# Nanobody designs against low molecular weight phosphotyrosine protein phosphatase

Target, the vertebrate phosphatase: MKRRVLFVCFGNTCRSPMAEAIFKKLVAERGISDQWDADSAGTSNFALGCQPDNRALGCLARHGLSSNHRGRQITKSDFMEFDYIFCMDTRNLSLLEQFSKDFVNAKAHPLLLGSLDPHEELIISDPFNGGSREYERAYEQCLRCIQAFLSTHS

Starting nanobody, numbered sequentially along the chain: QVQLQESGGGLVQAGGSLRLSCAASGRTFSTYMFGWFRQAPGKEREFVAAINAGGNRTNYADSVKGRFTISRDNAKNTVYLQMNSLKPEDTAVYYCAAVDEEEVLSEYEYWGQGTQVTVSS

Co-folded model of the target and the binder:
Amino acid sequence: MKRRVLFVCFGNTCRSPMAEAIFKKLVAERGISDQWDADSAGTSNFALGCQPDNRALGCLARHGLSSNHRGRQITKSDFMEFDYIFCMDTRNLSLLEQFSKDFVNAKAHPLLLGSLDPHEELIISDPFNGGSREYERAYEQCLRCIQAFLSTHS
Amino acid sequence: QVQLQESGGGLVQAGGSLRLSCAASGRTFSTYMFGWFRQAPGKEREFVAAINAGGNRTNYADSVKGRFTISRDNAKNTVYLQMNSLKPEDTAVYYCAAVDEEEVLSEYEYWGQGTQVTVSS
């Protein structure tokens, strides 16, 4: 059966949809799409039903990627159904740990995506109030972390 | 006790502008995000715009992007929706809503009574 990865940020409009798109591209390029599923969610209901931020879509497009994701909030069932839950910063992690602290038989526990970064850049900062440089940095951080993840789990 | 009160609705010609206000009372809303929703007769309530607690992140429904601007004034405990280039399809009752950003999986907890916006052709 497929292993499932969930990427989480605050709004599910910038960082987590980019990470999801990157993951899907990498598994396709490696010919392992039949082994992996990916999705993304927010810690909040900030953007329920909305497409990703246009600047995140623009960043993805510069790298030949796209996203059809619609924003959603993480649920208790996500912890029971996903094998991996990766979030972007310490605020995300704190909220997810608090939310899931009493879950019995959870399949996944939240971890910082940046904990996988070979460059040891632990925090993938929110690019919302930055420019294209901040979106590109977040993209590159997600890419390195996901490459590292797949190299150790293939 | 938390209360949200919308104001600023009314009748306006297509192409015109309105500014809605949502006054919050009963506590400090420094950790709350706010949203605007709207409901036309016979339709489900739909998302319009949201602003985070810090006021530095905003999000908009595709149908209003570029025409509507959400903002907040924490000193006045008030959230605004500036609506420009109004269209007849923007006709609806507009609701303000609030939820604490520090509670994952919280639905919007507080809702205003709504204010009618009518856009004539």
């Amino acid at each position: 059966m497929k292993r499932r990865v969930l990427f989480v940020c605050f709004g599910n409009t910038c960082r987590s949809p980019m990470a999801e798109a990157i993951f899907k591209k990498l598994v396709a390029e490696r010919g392992i799409s039949d082994q992996w599923d990916a999705d993304s969610a927010g810690t909040s209901n900030f953007a329920l039903g909305c497409q990703p931020d246009n600047r995140a879509l623009g960043c993805l497009a510069r790298h030949g990627l796209s996203s059809n994701h619609r924003g959603r909030q993480i649920t208790k069932s996500d912890f029971m159904e996903f094998d991996y839950i990766f979030c972007m910063d310490t605020r995300n992690l704190s909220l997810l740990e608090q939310f899931s602290k009493d879950f019995v038989n959870a399949k996944a526990h939240p971890l910082l995506l940046g904990s996988l970064d070979p460059h040891e850049e632990l925090i993938i900062s929110d690019p919302f109030n930055g420019g294209s440089r901040e979106y590109e940095r977040a993209y590159e951080q997600c890419l390195r972390c996901i490459q590292a993840f797949l190299s150790t789990h293939s | 006790q938390v209360q949200l009160q919308e104001s600023g609705g009314g009748l306006v010609q297509a192409g015109g502008s309105l500014r809605l206000s949502c006054a919050a009372s009963g506590r400090t809303f420094s950790t709350y995000m706010f949203g605007w929703f709207r409901q036309a007769p016979g339709k489900e309530r739909e998302f319009v715009a949201a602003i985070n607690a810090g006021g530095n992140r905003t999000n908009y429904a595709d149908s209003v992007k570029g025409r509507f601007t959400i903002s907040r004034d924490n000193a006045k405990n008030t959230v605004y929706l500036q609506m420009n280039s109004l269209k007849p399809e923007d006709t609806a009752v507009y609701y303000c809503a609030a939820v604490d950003e520090e509670e994952v999986l919280s639905e919007y907890e507080y809702w205003g009574q709504g204010t009618q916006v009518t856009v004539s052709s």

All structures here, and all gains, losses and neutral effects, were computed rather than measured.

## CDR2, CDR1 and the target surface around Phe46

The first design made the mutation Asn59Lys in the binder's CDR2, where asparagine lay against the target's Phe46 and Ala47. Bottom line on Asn59Lys: much poorer predicted binding than the starting baseline. The complex could not be modelled reliably. A long, charged side chain may fit badly against these nonpolar residues.

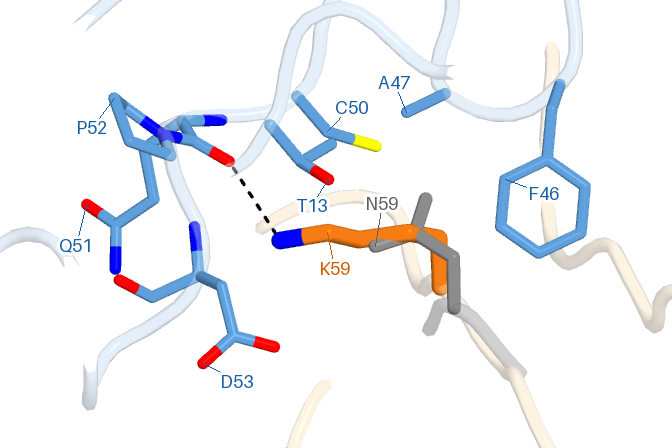
Asn59Lys near the target's Phe46, Ala47 and Cys50, with the old side chain gray, the new one orange and target residues blue. Throughout, dashed lines are the polar contacts of just the one model drawn; the description keeps to bonds found in a majority of the models.

The next design combined Arg57Tyr in CDR2 with Glu102Asp and Val104Thr in CDR3. Arg57 had touched the target's Phe10 and Phe128, hydrogen-bonded to Thr13 and formed a salt bridge with Asp126, while sitting near the like-charged Arg15. Glu102 had grazed the target's Arg91, and Val104 had rested on Phe99. Looking at the three together, the predicted binding verdict was unfavorable. Tyr57 kept the aromatic contacts and the hydrogen bond and added Phe46, but gave up Asp126. Asp102 paired with Arg91, while Thr104 only brushed Leu95 and Phe99. The lost salt bridge and the weaker nonpolar contact were both plausible costs.

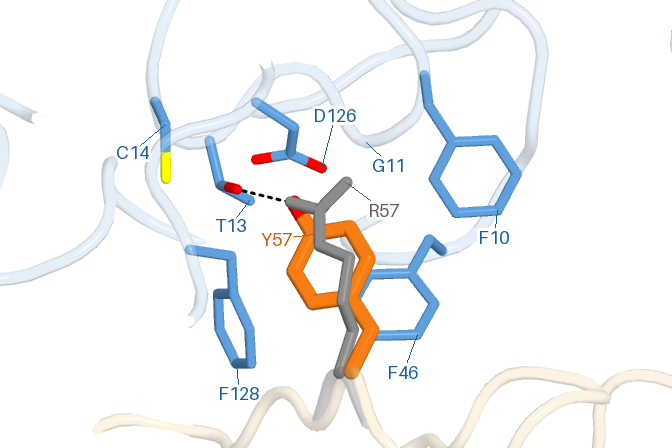
Arg57Tyr among the target's Phe10, Thr13, Phe46, Asp126 and Phe128.

Met33Trp replaced a CDR1 methionine that lay against the target's Asn45 and Phe46. Status of Met33Trp: predicted affinity fell far below the baseline. No dependable binding pose emerged. The rigid indole probably needed more room than the flexible methionine had occupied.

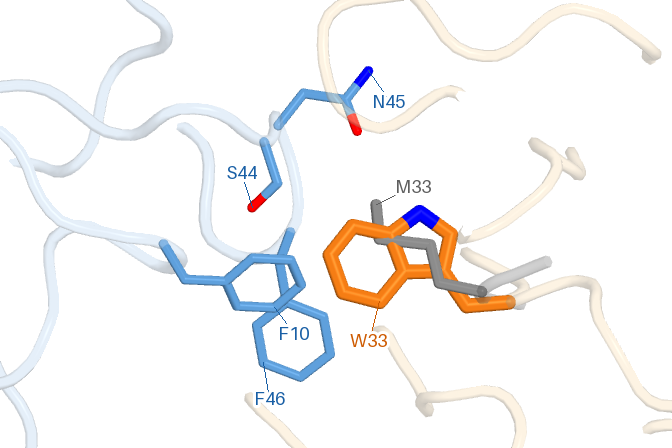
Met33Trp beside the target's Phe10, Ser44, Asn45 and Phe46.

Arg57Tyr was then tried alone, again replacing the binder's partner for the target's Asp126 and Thr13. Bottom line on Arg57Tyr: poorer predicted binding. The ring again met the target's Phe10, Phe46 and Phe128 and kept the hydrogen bond to Thr13. Elsewhere, the binder's Met33 gained Ser44 and its Val104 lost Phe99. This mutation was enough to cause a decline, which suggested that aromatic contact could not replace the salt bridge.

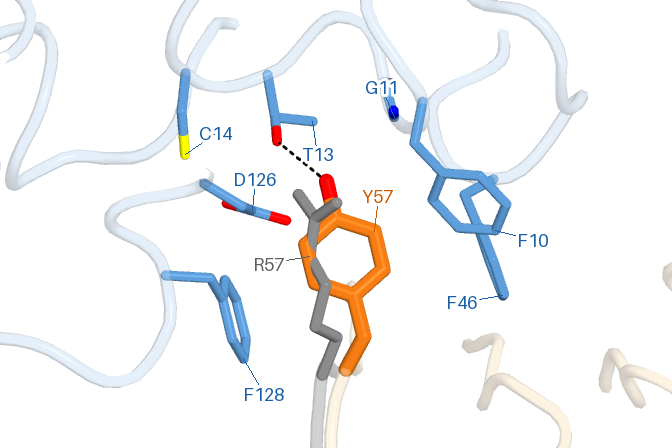
Arg57Tyr as a single mutation, with the target's Phe10, Thr13, Phe46, Asp126 and Phe128.

Arg57Asp reversed the charge of the binder residue paired with the target's Asp126. Looking at Arg57Asp, the predicted binding verdict was strongly unfavorable. The nanobody could not be placed with any certainty. A short acid would probably repel Asp126 and cover little of the nearby phenylalanines.

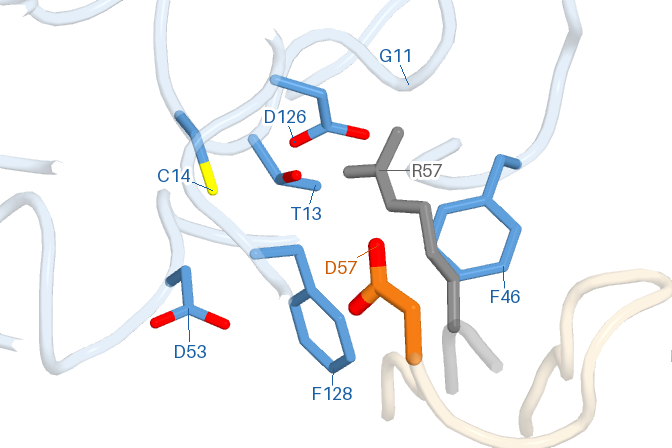
Arg57Asp near the target's Thr13, Phe46, Asp126 and Phe128.

Another design joined Arg57Gly and Asn59Arg with Ser106Asp in CDR3. Arg57 had supplied the bridge to the target's Asp126, Asn59 had met Phe46 and Ala47, and Ser106 had lightly touched Asn45 and Gln73. Status of this combination: predicted affinity was greatly diminished versus the baseline. There was no trustworthy pose to inspect. Removing the side chain at 57 and placing a long cation at 59 both echoed earlier losses, but their effects could not be separated.

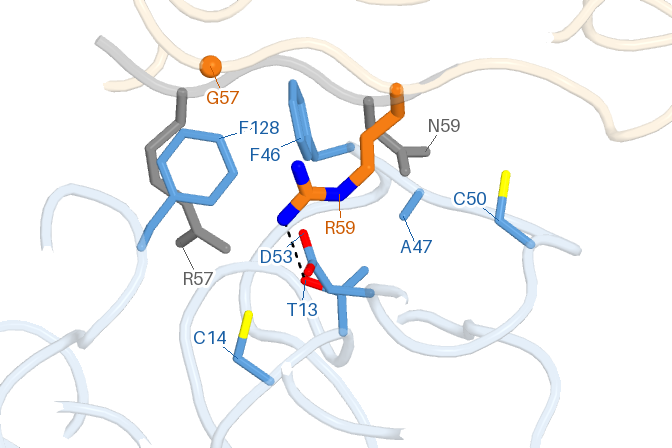
Asn59Arg and Arg57Gly with the target's Thr13, Phe46, Ala47 and Phe128.

Asn52Tyr and Asn59Ile in CDR2 came together with Val99Gln in CDR3. The binder's Asn52 had skimmed the target's Phe10 and Phe46, Asn59 had lain on Phe46 and Ala47, and Val99 had just reached Asn45. Bottom line on the trio: far poorer predicted binding. The modelled placement was unreliable. Crowding around the target's Phe46 was possible, though no single mutation could be blamed.

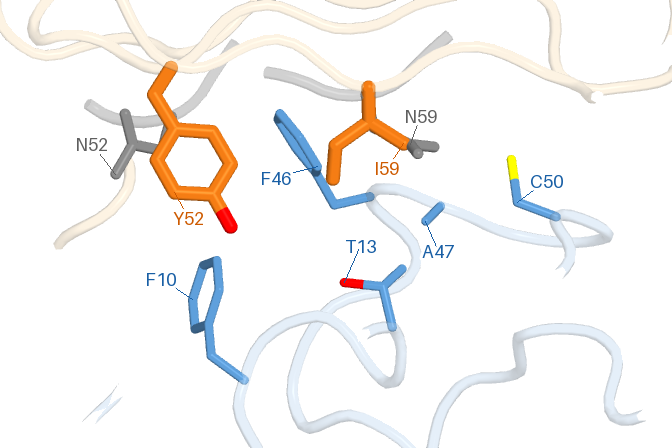
Asn59Ile and Asn52Tyr around the target's Phe10, Phe46 and Ala47.

Arg57Lys kept a positive charge where the binder's arginine had engaged the target's Phe10, Thr13, Asp126 and Phe128. Looking at Arg57Lys, the predicted binding verdict was favorable, and this design became the baseline. Lysine preserved the Asp126 salt bridge and lay against Phe46 and Phe128. In this model it lacked the Thr13 hydrogen bond and was no longer close to Arg15. A slimmer cation may have suited the space between the rings while still satisfying the acid.

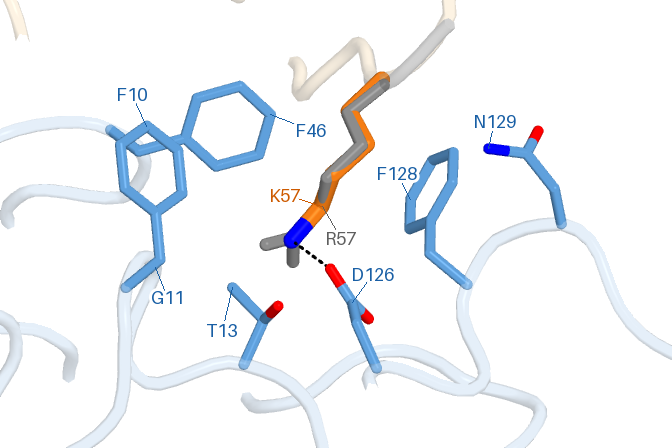
Arg57Lys among the target's Phe10, Phe46, Asp126 and Phe128.

Asn59Ile was tested alone on that baseline, in which the binder's Asn59 touched the target's Phe46 and Ala47 and hydrogen-bonded to the Phe46 backbone. Status of Asn59Ile: predicted affinity diminished. Isoleucine kept both nonpolar contacts and reached Cys50, but could not make the hydrogen bond, and the binder's Asn52 lost Phe10. Together with the lysine result, this suggested a need for a compact, neutral hydrogen-bonding group at 59.

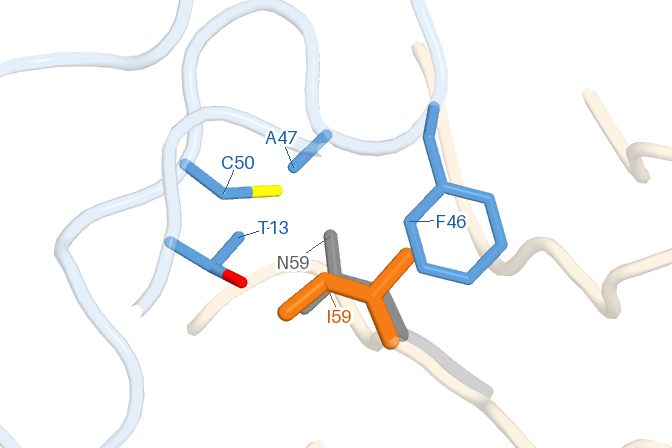
Asn59Ile beside the target's Phe46, Ala47 and Cys50.

## The Asn129 edge and residues flanking the contact surface

Asn56Met altered a CDR2 residue that had a backbone hydrogen bond with the target's Asn129. Bottom line on Asn56Met: predicted binding was essentially unaffected, and the baseline stayed. Methionine made only glancing contact with Phe128 and Asn129. The original hydrogen bond apparently contributed little, or those light contacts offset its loss.

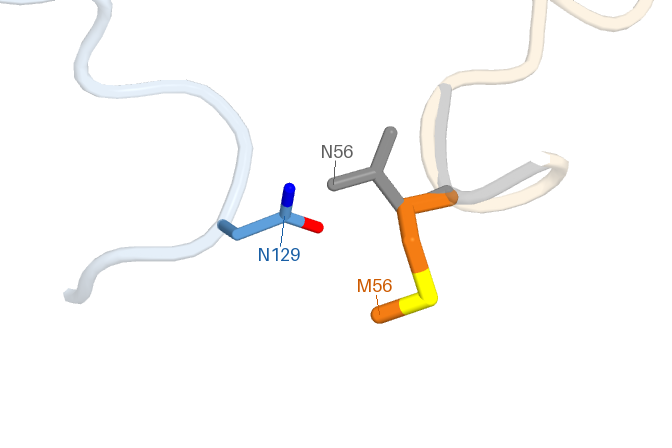
Asn56Met next to the target's Asn129.

Tyr108Leu removed a CDR3 ring that rested on the target's Asn45. Looking at Tyr108Leu, the predicted binding verdict was unfavorable. Leucine found no consistent partner, and other contacts shifted. The binder's Met33 traded Asn45 for Phe10, and framework Phe47 gained Phe46 and Ala47, while Asn52 lost Phe10 and Val104 lost Phe99. The tyrosine may have helped set the angle of the whole nanobody.

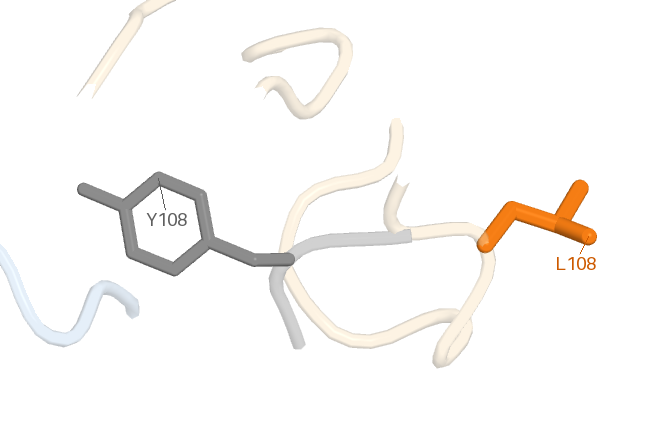
Tyr108Leu with the old binder laid onto the new pose, and no target residue near enough to draw.

Thr58Ser removed a methyl group from a CDR2 residue at the fringe of the target's Phe46 and Phe128. Status of Thr58Ser: predicted affinity improved, making this the baseline, with Lys57 retained. Serine touched the same residues just as lightly. Farther away, the binder's Glu102 gained a salt bridge with Arg91 and its Leu105 lost Ile74. The local contacts did not explain the gain, which may have come from a small shift in the pose.

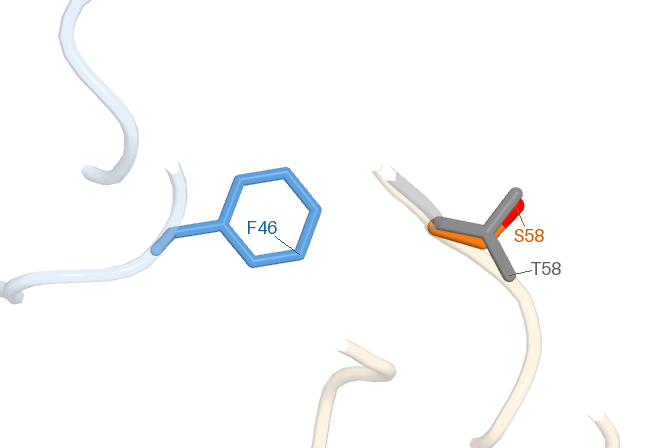
Thr58Ser near the target's Phe46.

## CDR3, CDR2 and the target's charged and nonpolar patches

One design combined Asn52Asp, Ser58Arg and Val104Pro. In the baseline, the binder's Asn52 met the target's Phe10, Ser58 skirted Phe46 and Phe128, and Val104 sat against Thr43, Leu95 and Phe99. Bottom line on this set: poorer predicted binding. Asp52 and Arg58 kept their predecessors' contacts. Pro104 touched Gln98 and Phe99 but left Thr43 and Leu95, while the binder's Leu105 picked up Thr43 and Ile74. Proline may have filled the patch less well, although the two new charges could also have mattered.

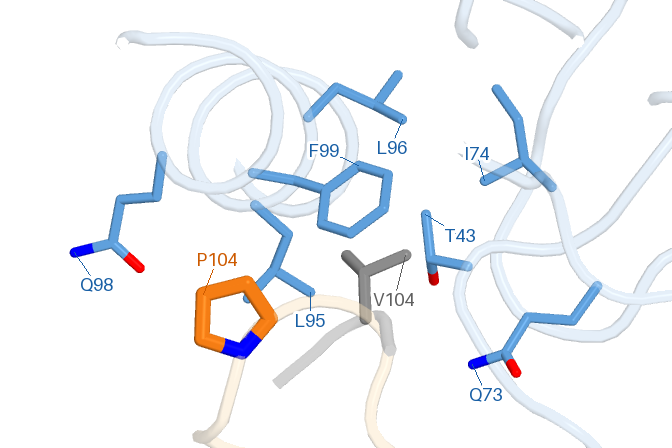
Val104Pro with the target's Thr43, Leu95, Gln98 and Phe99.

Glu102Arg reversed the charge of a CDR3 residue that formed a salt bridge with the target's Arg91. Looking at Glu102Arg, the predicted binding verdict was unfavorable. The new arginine only brushed Arg91 and Leu95. Exchanging an attractive pair for two positive charges was the likely cost.

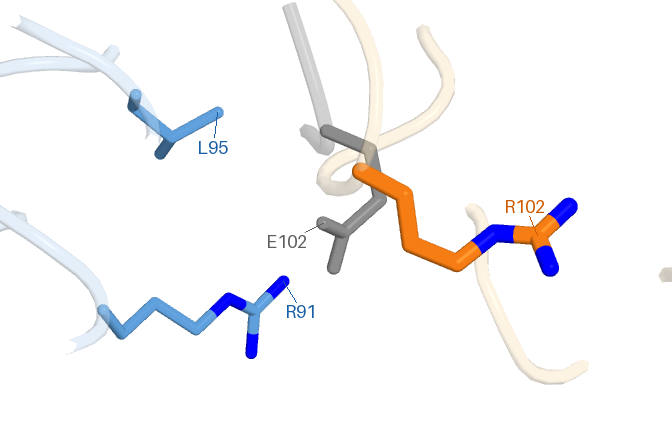
Glu102Arg beside the target's Arg91 and Leu95.

Lys57Ile replaced the binder's lysine, which in this baseline bridged to the target's Asp126, touched Phe10, Phe46 and Phe128, and lay near Arg15. Status of Lys57Ile: predicted affinity dropped sharply. Isoleucine kept only Phe46 and Phe128. The binder's Asn52 lost Phe10, and new contacts from its Phe47 and Leu105 did not compensate. As with tyrosine and aspartate, the missing positive charge was the likeliest cause. Since lysine could also sit near Arg15, avoiding that residue was a doubtful explanation for its earlier advantage over arginine.

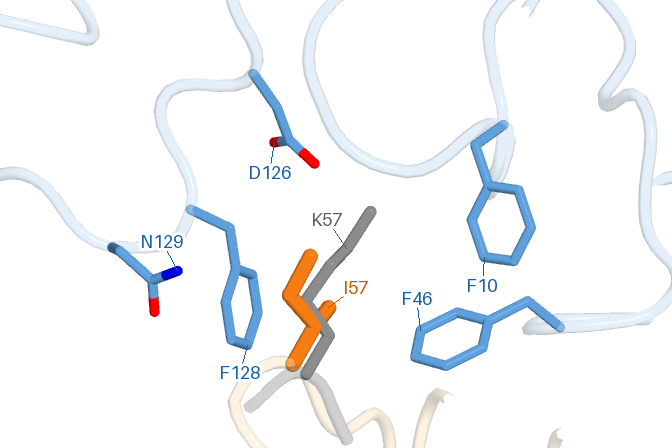
Lys57Ile among the target's Phe10, Phe46, Asp126 and Phe128.

Glu101Phe changed a CDR3 residue that both lay on the target's Phe10 and formed a salt bridge with Arg91. Bottom line on Glu101Phe: much poorer predicted binding. Phenylalanine kept the Phe10 contact but lost the bridge, and the binder's Leu105 gained Thr43. Glutamate probably suited this spot because its methylenes could meet the ring while its carboxylate faced the arginine.

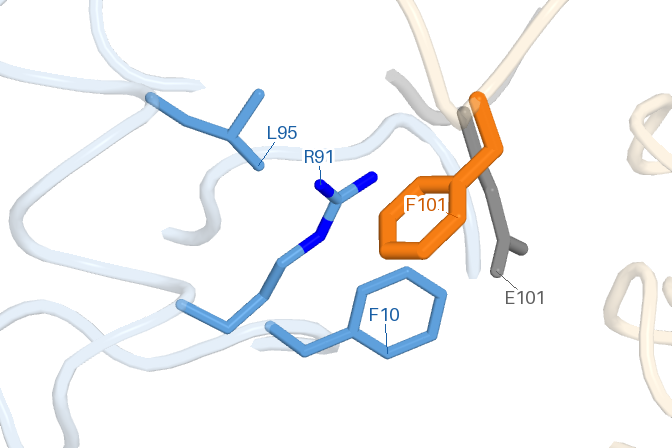
Glu101Phe near the target's Phe10, Arg91 and Leu95.

Asn56Asp, Val104Ile and Ser106Pro were introduced together. The binder's Asn56 had a backbone hydrogen bond with the target's Asn129, Val104 contacted Thr43, Leu95 and Phe99, and Ser106 grazed Asn45 and Gln73. Looking at these mutations, the predicted binding verdict was favorable, and all three entered the baseline. Asp56 hydrogen-bonded to Asn129, and Pro106 remained peripheral. Ile104 kept valine's partners and extended to Gln73, Ile74 and Leu96. Fuller packing of this largely nonpolar patch was a plausible reason, and proline may have stiffened the loop, but no mutation was isolated.

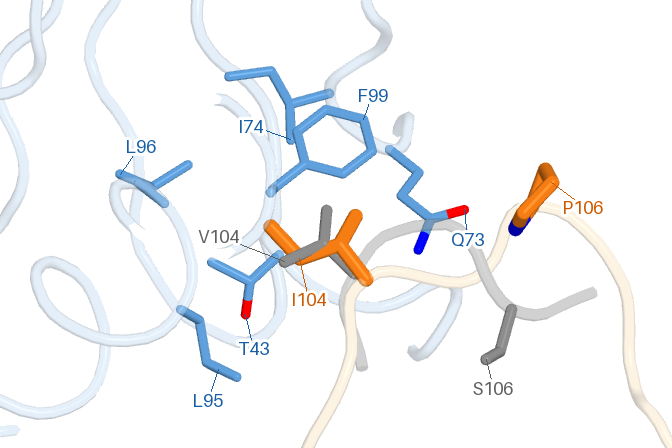
Val104Ile and Ser106Pro with the target's Thr43, Gln73, Ile74, Leu95, Leu96 and Phe99.

Lys57Leu, Glu101Val and Ile104Leu formed the next design. The binder's Lys57 had paired with the target's Asp126 beside Phe46 and Phe128, Glu101 had touched Phe10, and Ile104 had filled the patch around Ile74, Leu95 and Phe99. Status of this design: predicted affinity was far below the baseline. No credible complex was obtained. Losing the charges at 57 and 101 matched earlier large declines, so the result said little about leucine at 104.

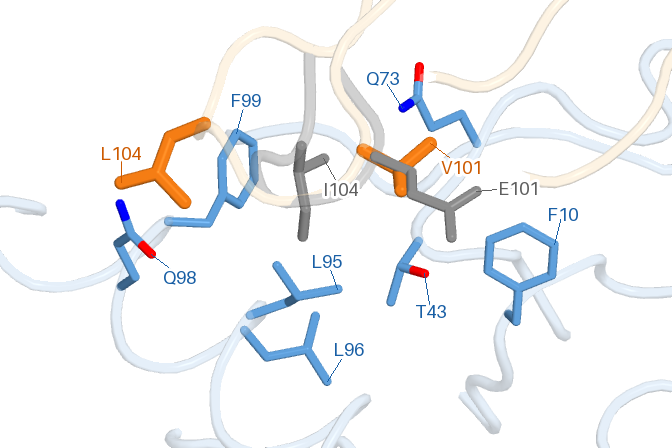
Ile104Leu and Glu101Val, with the variant laid onto the earlier design's pose, near the target's Phe10, Leu95 and Phe99.

## What this target wants from a binder

The best design carried Asn56Asp, Arg57Lys, Thr58Ser, Val104Ile and Ser106Pro. Its predicted binding was far better than that of the start, and its interface was modelled with confidence.

Its sequence: QVQLQESGGGLVQAGGSLRLSCAASGRTFSTYMFGWFRQAPGKEREFVAAINAGGDKSNYADSVKGRFTISRDNAKNTVYLQMNSLKPEDTAVYYCAAVDEEEILPEYEYWGQGTQVTVSS

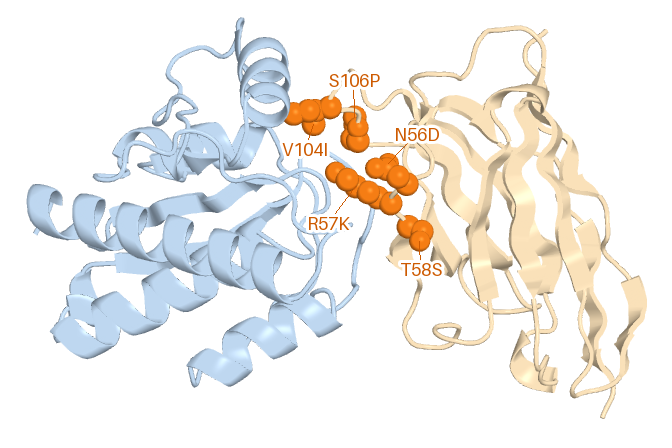
The whole final complex, with the target pale blue, the binder pale orange and side chains that differ from the start as orange spheres.

In CDR2, the predictions favored a positive side chain at 57, preferably lysine, pairing with the target's Asp126 beside Phe46 and Phe128. They favored asparagine at 59, bonding to the Phe46 backbone, and serine over threonine at 58. Position 56 appeared more tolerant.

In CDR3, they favored glutamates at 101 and 102, facing the target's Phe10 and Arg91. Isoleucine at 104 covered the patch around the target's Ile74, Leu95, Leu96 and Phe99, though its benefit was seen only alongside Asp56 and Pro106. The binder's Tyr108 and CDR1 Met33 were worth keeping against the target's Asn45. Framework Phe47 and Asp62 met the target's Cys50 and Arg70, but were never varied.

The predictions argued against a neutral or acidic residue at 57, lysine or isoleucine at 59, tryptophan at 33, arginine at 102 and leucine at 108. Above all, they disfavored trading the salt bridges at 57 and 101 for hydrophobic contact, even beside the target's aromatic rings.